# Fitting a minibinder to a DUF86 protein

The binder covers a stretch of helical surface, along with loops near both ends of the chain, on a DUF86 domain-containing protein from Cyanophyceae.

Target sequence: MPPNNREAGYLWDMLQAARRLQEFTTGVSYQAYLDSVLLQSAVERQLEILGEAARRMSEAFRQEHPEIPWSSIIGQRNVIAHQYDDIDLEQLWSVVTSSIPKLTAQLEALIPPLPPEIE

Starting binder, 66 residues: MTETELAARIIAVYIEGFRENRNYRRRIRRAYGGGDDDDEDEEEEEEIEAEDELYLARLRAYLAQQ

Modelled complex:
Amino acid sequence: MPPNNREAGYLWDMLQAARRLQEFTTGVSYQAYLDSVLLQSAVERQLEILGEAARRMSEAFRQEHPEIPWSSIIGQRNVIAHQYDDIDLEQLWSVVTSSIPKLTAQLEALIPPLPPEIE
Amino acid sequence: MTETELAARIIAVYIEGFRENRNYRRRIRRAYGGGDDDDEDEEEEEEIEAEDELYLARLRAYLAQQ
Repeated sequence: MPPNNREAGYLWDMLQAARRLQEFTTGVSYQAYLDSVLLQSAVERQLEILGEAARRMSEAFRQEHPEIPWSSIIGQRNVIAHQYDDIDLEQLWSVVTSSIPKLTAQLEALIPPLPPEIE
Repeated sequence: MTETELAARIIAVYIEGFRENRNYRRRIRRAYGGGDDDDEDEEEEEEIEAEDELYLARLRAYLAQQ
């Protein structure tokens, strides 16, 4: 089923965050990530945005799309938002480099088409 | 990649993302809006933009200190 307006908005928020994560880390080594509080903070912010949008997504939509790891995405946001002393940088890097590219492709397939902008 | 180059990349990504988000949400409201939740969508969009603007301001302040 196509998403409704609210679901499409949350899908867009997730996709944008996932794309930003990939853009931030393109060509960046794990050691450079560990050495940069700036990059760590940017990654954590986008993972939080991603998880909040996933949390707000309707239960019906989440059940319709079990290929997306909703609980893992939401759980990561909860750690960042509430347990910041327990943030595992290696785990976050693994999520960004190993899981986010696939998630991005999945989200791109779910975004509803938009009519062209009228100029 | 230097810290200054990373900061510049992050800023550029955020600025382009703000434009894309406004364009997408405006087009969705035009194409499919007019329903009961238009005001709620605008409030959510404003909250996201405000948080991203605050974060961008912090990044710019950080870069200025370098």

All structures and binding changes described here are computed predictions, not laboratory observations. Each trial makes replacements in the incumbent, the best design so far.

## Trial 1: N21Q/D52Q

Is the N21Q/D52Q variant predicted to bind better? No, it is comparable, and the start remains the incumbent. Binder position 21 gains a longer amide and position 52 loses its charge, but neither design docks reliably enough to reveal contacts.

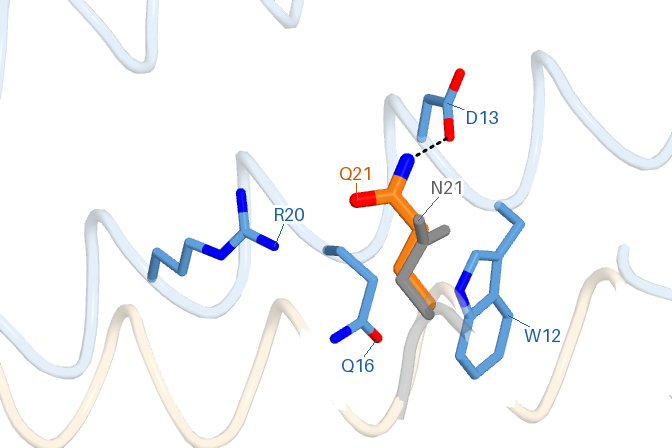
N21Q, with the old side chain gray, the new one orange and target Trp12, Asp13, Gln16 and Arg20 blue. Here and below, any dashes link polar atoms that lie close in one sampled model; some don't hold up in repeat predictions, and the text doesn't count them.

## Trial 2: F18L/R26K

Any binding benefit from F18L/R26K? Neither benefit nor harm is predicted, so both are dropped. Trading a ring for leucine and one positive residue for another in the first helix leaves the binder's placement uncertain.

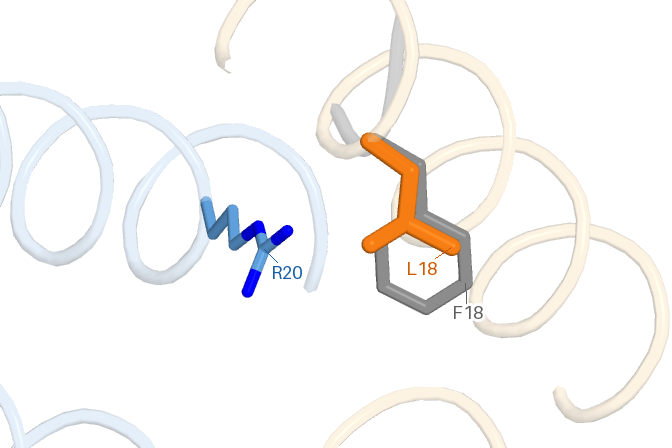
F18L beside target Arg20.

## Trial 3: Y14L/Y24F

Which way does Y14L/Y24F shift predicted affinity? Neither way, and the start stays. Contacts do emerge, though without an advantage: binder Leu14 rests on target Phe24, and the binder's own Phe24 meets target Ala8, Trp12 and Leu114.

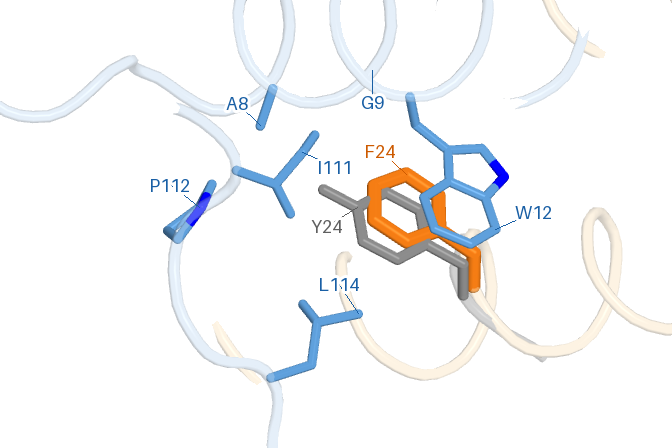
Y24F near target Ala8, Trp12 and Leu114.

## Trial 4: Y32F/D41T

Is Y32F/D41T expected to make a better binder? Yes, and it becomes the incumbent. The binder now has a defined placement, with its Phe32 against target Asn4 and Asn5 and its second-helix Thr41 grazing target Arg6. Shedding either a hydroxyl or a charge might be responsible.

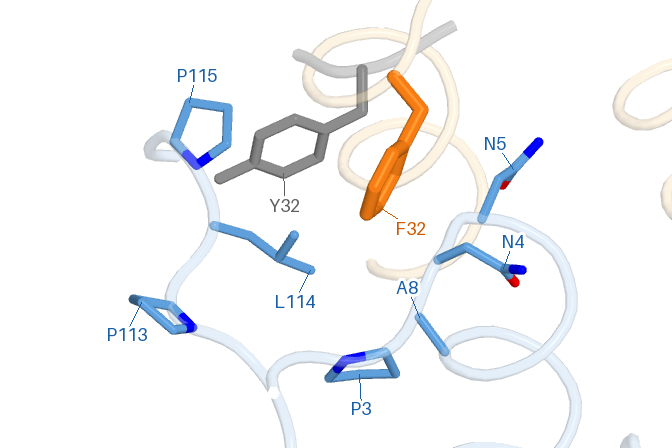
Y32F near target Asn4, Asn5 and Pro115.

## Trial 5: E3W/F18W

Does binding benefit from E3W/F18W? No, the pair is a large predicted liability and is discarded. Binder Glu3 hydrogen-bonds to target Ser36 and touches Leu38, while binder Phe18 skims target Arg20. With two tryptophans, no reliable placement remains, perhaps because their bulk does not fit.

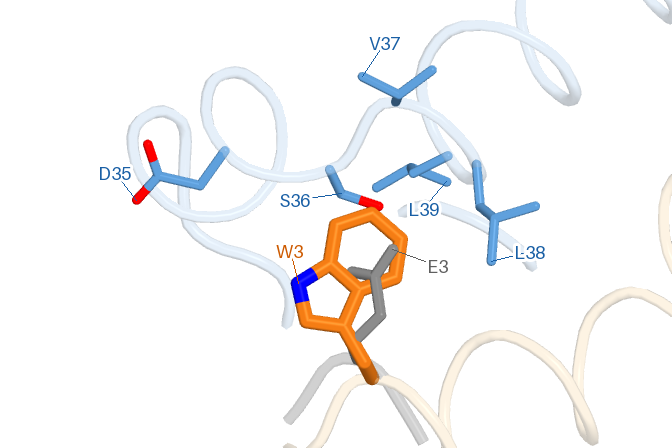
E3W beside target Ser36 and Leu38.

## Trial 6: I10V/N21L

In which direction does I10V/N21L move affinity? Downward, by prediction, so the incumbent stays. Binder Ile10 nestles against target Phe24, Leu38 and Ala42, and binder Asn21 hydrogen-bonds to target Trp12. The variant docks uncertainly; valine's shorter reach or leucine's inability to make that bond could explain it.

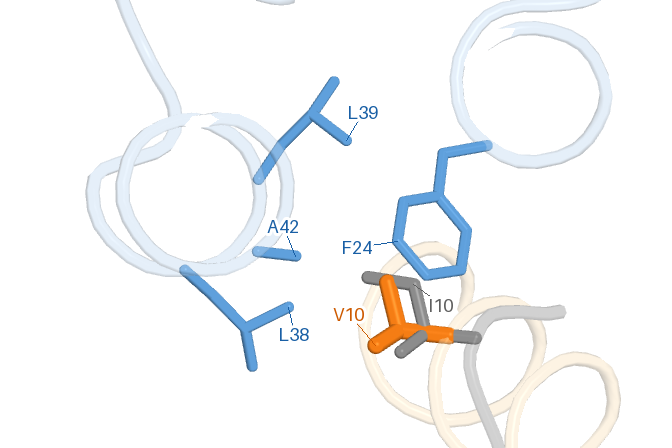
I10V among target Phe24, Leu38 and Ala42.

## Trial 7: D37V/D38S

Is D37V/D38S the better binder in the model? No, it is comparable and is not kept. Binder Asp37 forms a salt bridge with target Arg6, and binder Asp38 a hydrogen bond with target Asn5. Valine and serine only brush this patch, suggesting those bonds are dispensable.

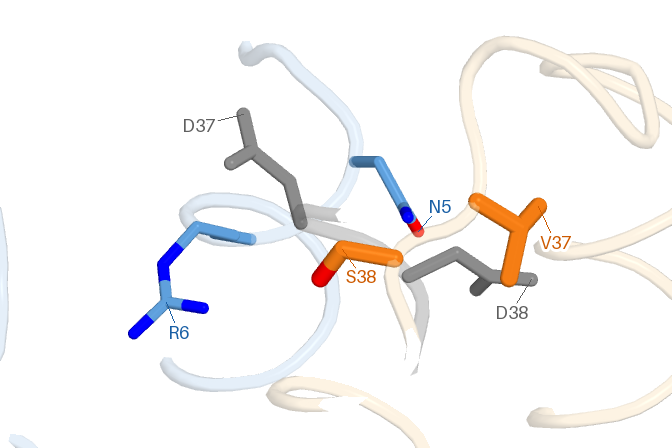
D37V/D38S beside target Asn5 and Arg6.

## Trial 8: R26S

Any binding gain from R26S? Yes, a predicted benefit, and it is carried forward. Neither arginine nor serine at this first-helix position holds a steady target contact, so the effect seems indirect. Binder Tyr24 gains a hydrogen bond to the target's Ala8 backbone, while binder Arg27 loses one to target Leu114 and binder Ile28 leaves target Ala8. These shifts offer no clear explanation.

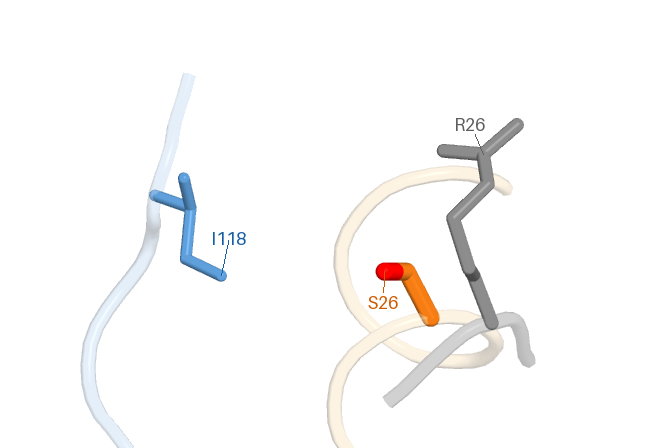
R26S with target Ile118.

## Trial 9: Y24F/F32Y

Where does Y24F/F32Y take affinity? It is predicted unchanged, and the incumbent holds. Binder position 24 loses its hydrogen bond to target Ala8 but keeps its nonpolar neighbours. Binder position 32 leaves target Asn4 and Asn5 for Pro112 and a hydrogen bond to the Pro113 backbone. Gains and losses may cancel.

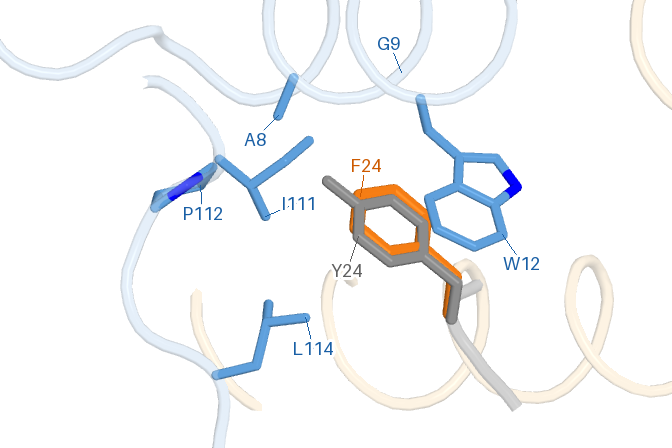
Y24F near target Ala8, Trp12, Ile111 and Leu114.

## Trial 10: V13E/R30E

Is the V13E/R30E variant predicted to bind better? No, far worse; it loses its defined placement and is rejected. Binder Val13 lies against target Arg20, Glu23 and Phe24. Binder Arg30 lines target Pro115 and Ile118 and hydrogen-bonds to the Pro116 backbone. Glutamate plausibly buries a charge at the first site and cannot donate that bond at the second.

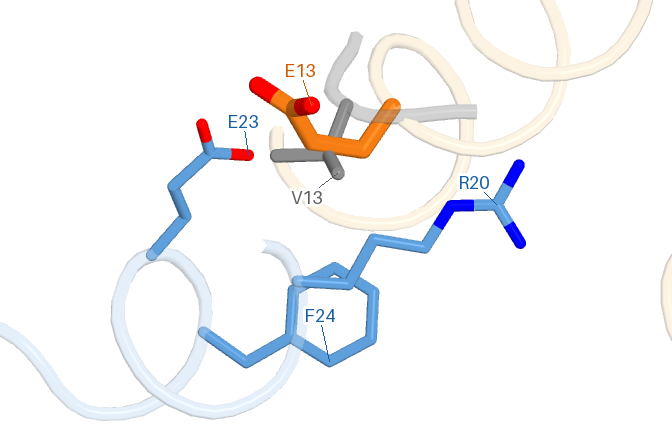
V13E against target Arg20, Glu23 and Phe24.

## Trial 11: Y24F/R25F

Does Y24F/R25F offer a binding benefit? Yes, a predicted one, and both join the incumbent. Binder Phe24 gives up tyrosine's hydrogen bond but sits against target Ala8, Trp12 and Leu114. Binder position 25 keeps target Gly9 and exchanges a salt bridge with Asp13 for contact with Trp12. Added aromatic packing may explain the gain, since earlier pairs containing Y24F are neutral, but neither replacement is tested alone.

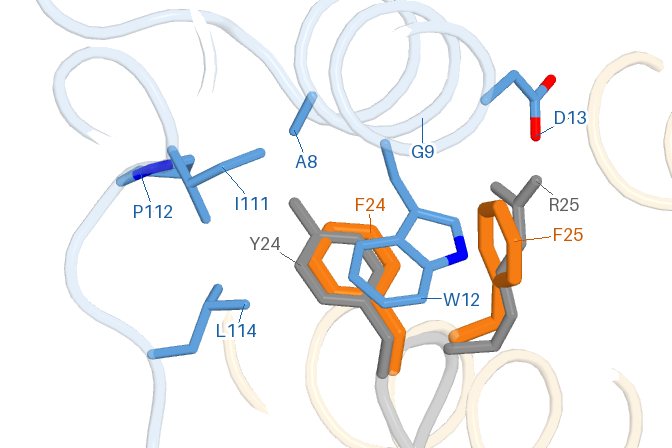
Y24F/R25F around target Ala8, Gly9, Trp12 and Asp13.

## Trial 12: E3D/Y62F

Which way does E3D/Y62F shift affinity? Upward, the model predicts, and both are kept. Binder Asp3 retains the hydrogen bond to target Ser36 but lets go of Leu38. Binder Phe62 settles on that leucine, whereas tyrosine has no lasting contact. A nonpolar ring may suit it better than glutamate does, though the two effects cannot be separated.

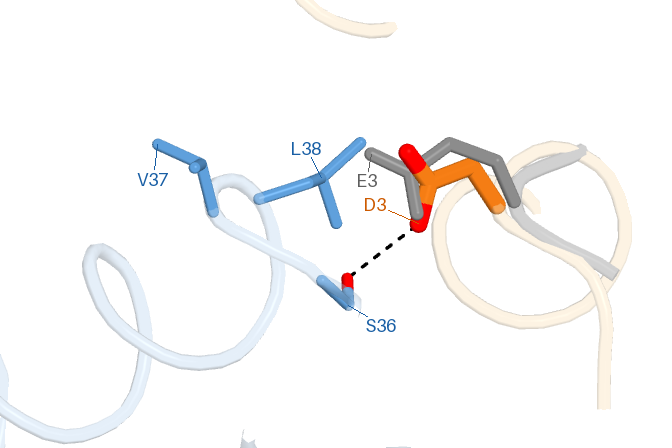
E3D beside target Ser36, Val37 and Leu38.

## Trial 13: I48M/Y55F

Is I48M/Y55F expected to bind better? No, worse, so it is dropped. In the second helix, binder Met48 leans on target Asp13, where isoleucine lightly touches Asp13, Arg45 and Ile49. Binder Phe55 keeps target Ala42 but lacks the hydroxyl that bonds to the Leu38 backbone, a possible source of the loss.

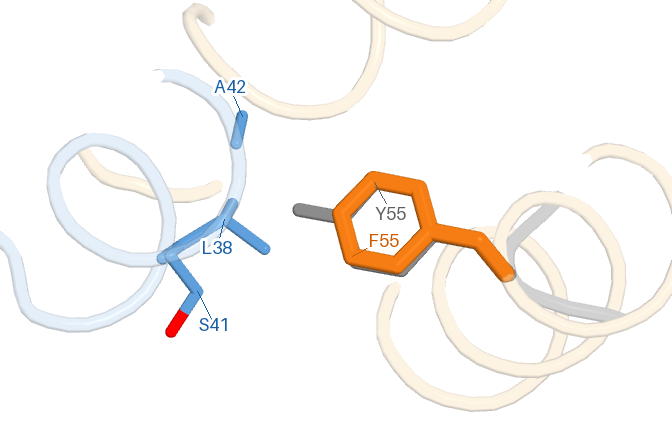
Y55F near target Leu38, Ser41 and Ala42.

## Trial 14: I48A/D52E

Any binding benefit from I48A/D52E? None; it is a predicted liability, and the incumbent stays. Binder Ala48 loses isoleucine's light contacts. Binder Asp52 pairs with both target Arg20 and Arg45, but glutamate pairs only with Arg20, hinting that length matters as well as charge. Binder Glu44 also loses its salt bridge to target Arg56, and binder Tyr55 its hydrogen bond.

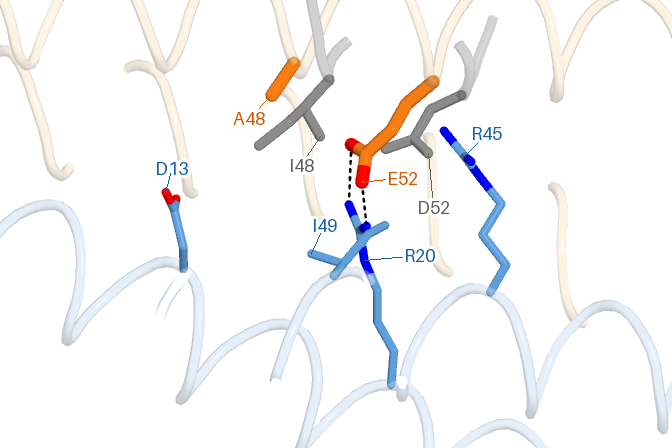
I48A/D52E with target Asp13, Arg20, Arg45 and Ile49.

## Trial 15: I10L/E51D

In which direction does I10L/E51D move predicted affinity? Sharply downward, so neither is kept. Binder Leu10 adds target Leu38 and Ala42 to its Phe24 contact, and binder Asp51 preserves the salt bridge to target Arg45, which hardly explains the drop. However, binder Tyr55 loses its hold on target Leu38 and Ala42, so leucine may be displacing it.

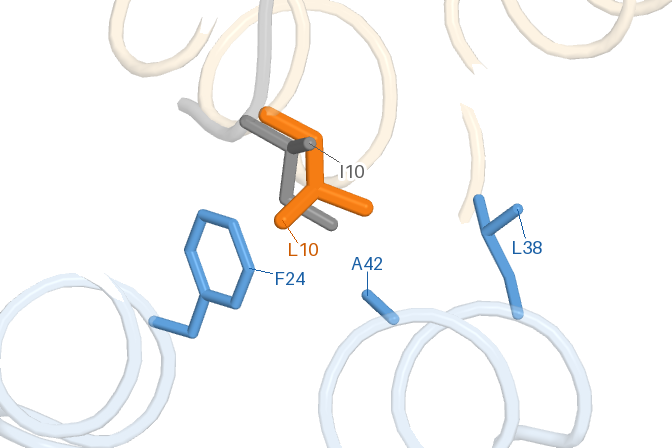
I10L among target Phe24, Leu38 and Ala42.

## Trial 16: D38Q/E40Q

Is the D38Q/E40Q variant predicted to be the better binder? Yes, and it becomes the incumbent. Binder position 38 goes from hydrogen-bonding with target Asn5 to grazing it. Binder position 40 trades its salt bridge with target Arg6 for a hydrogen bond and packing. Neutral amides may ease repulsion within this very acidic stretch of the binder.

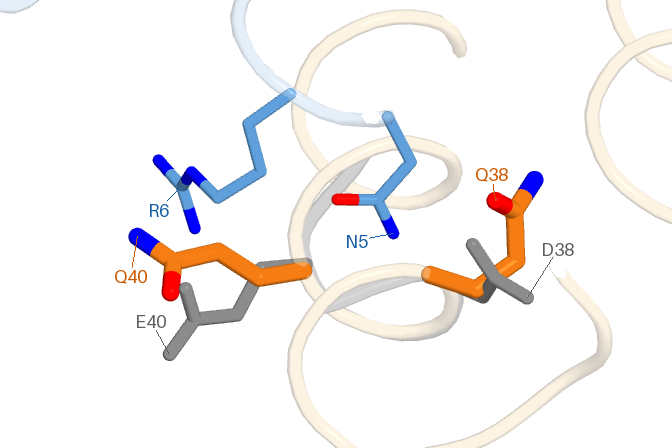
D38Q/E40Q beside target Asn5 and Arg6.

## What does this target want from a binder?

The best design carries E3D/Y24F/R25F/R26S/Y32F/D38Q/E40Q/D41T/Y62F and is predicted to bind far better than the start, with a confidently modelled interface.

Final sequence: MTDTELAARIIAVYIEGFRENRNFFSRIRRAFGGGDDQDQTEEEEEEIEAEDELYLARLRAFLAQQ

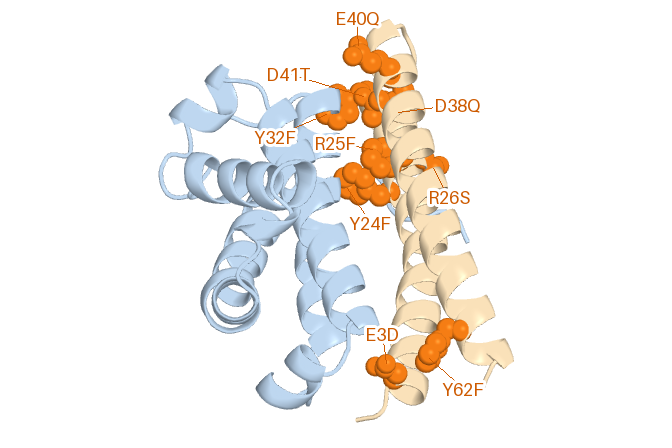
The final complex, with the target pale blue, the binder pale orange and side chains that differ from the start as orange spheres.

Along the binder's first helix, the predictions favor branched nonpolar Ile10 and Val13 against target Phe24, and aromatic rings at positions 24 and 25 around target Trp12. Binder Phe32 covers target Asn4 and Asn5. Binder Asp3, Asn21 and Arg30 supply hydrogen bonds to target Ser36, Trp12 and the Pro116 backbone, respectively. Away from the contacts, serine is preferred to arginine at binder position 26.

Along the second helix, they favor acidic Glu44, Glu51 and Asp52 facing the target's arginines, neutral glutamines at positions 38 and 40, and Phe62 on target Leu38. Binder Tyr55 seems worth keeping: its hydrogen bond disappears in three poorer variants, although it is not among the final design's steady contacts either.

The predictions argue against tryptophans at binder positions 3 and 18, acids at 13 and 30, leucine at 21, and reshaping Ile10, Ile48, Glu51 or Asp52. Each warning comes from paired replacements, so the blame for any single position remains an inference.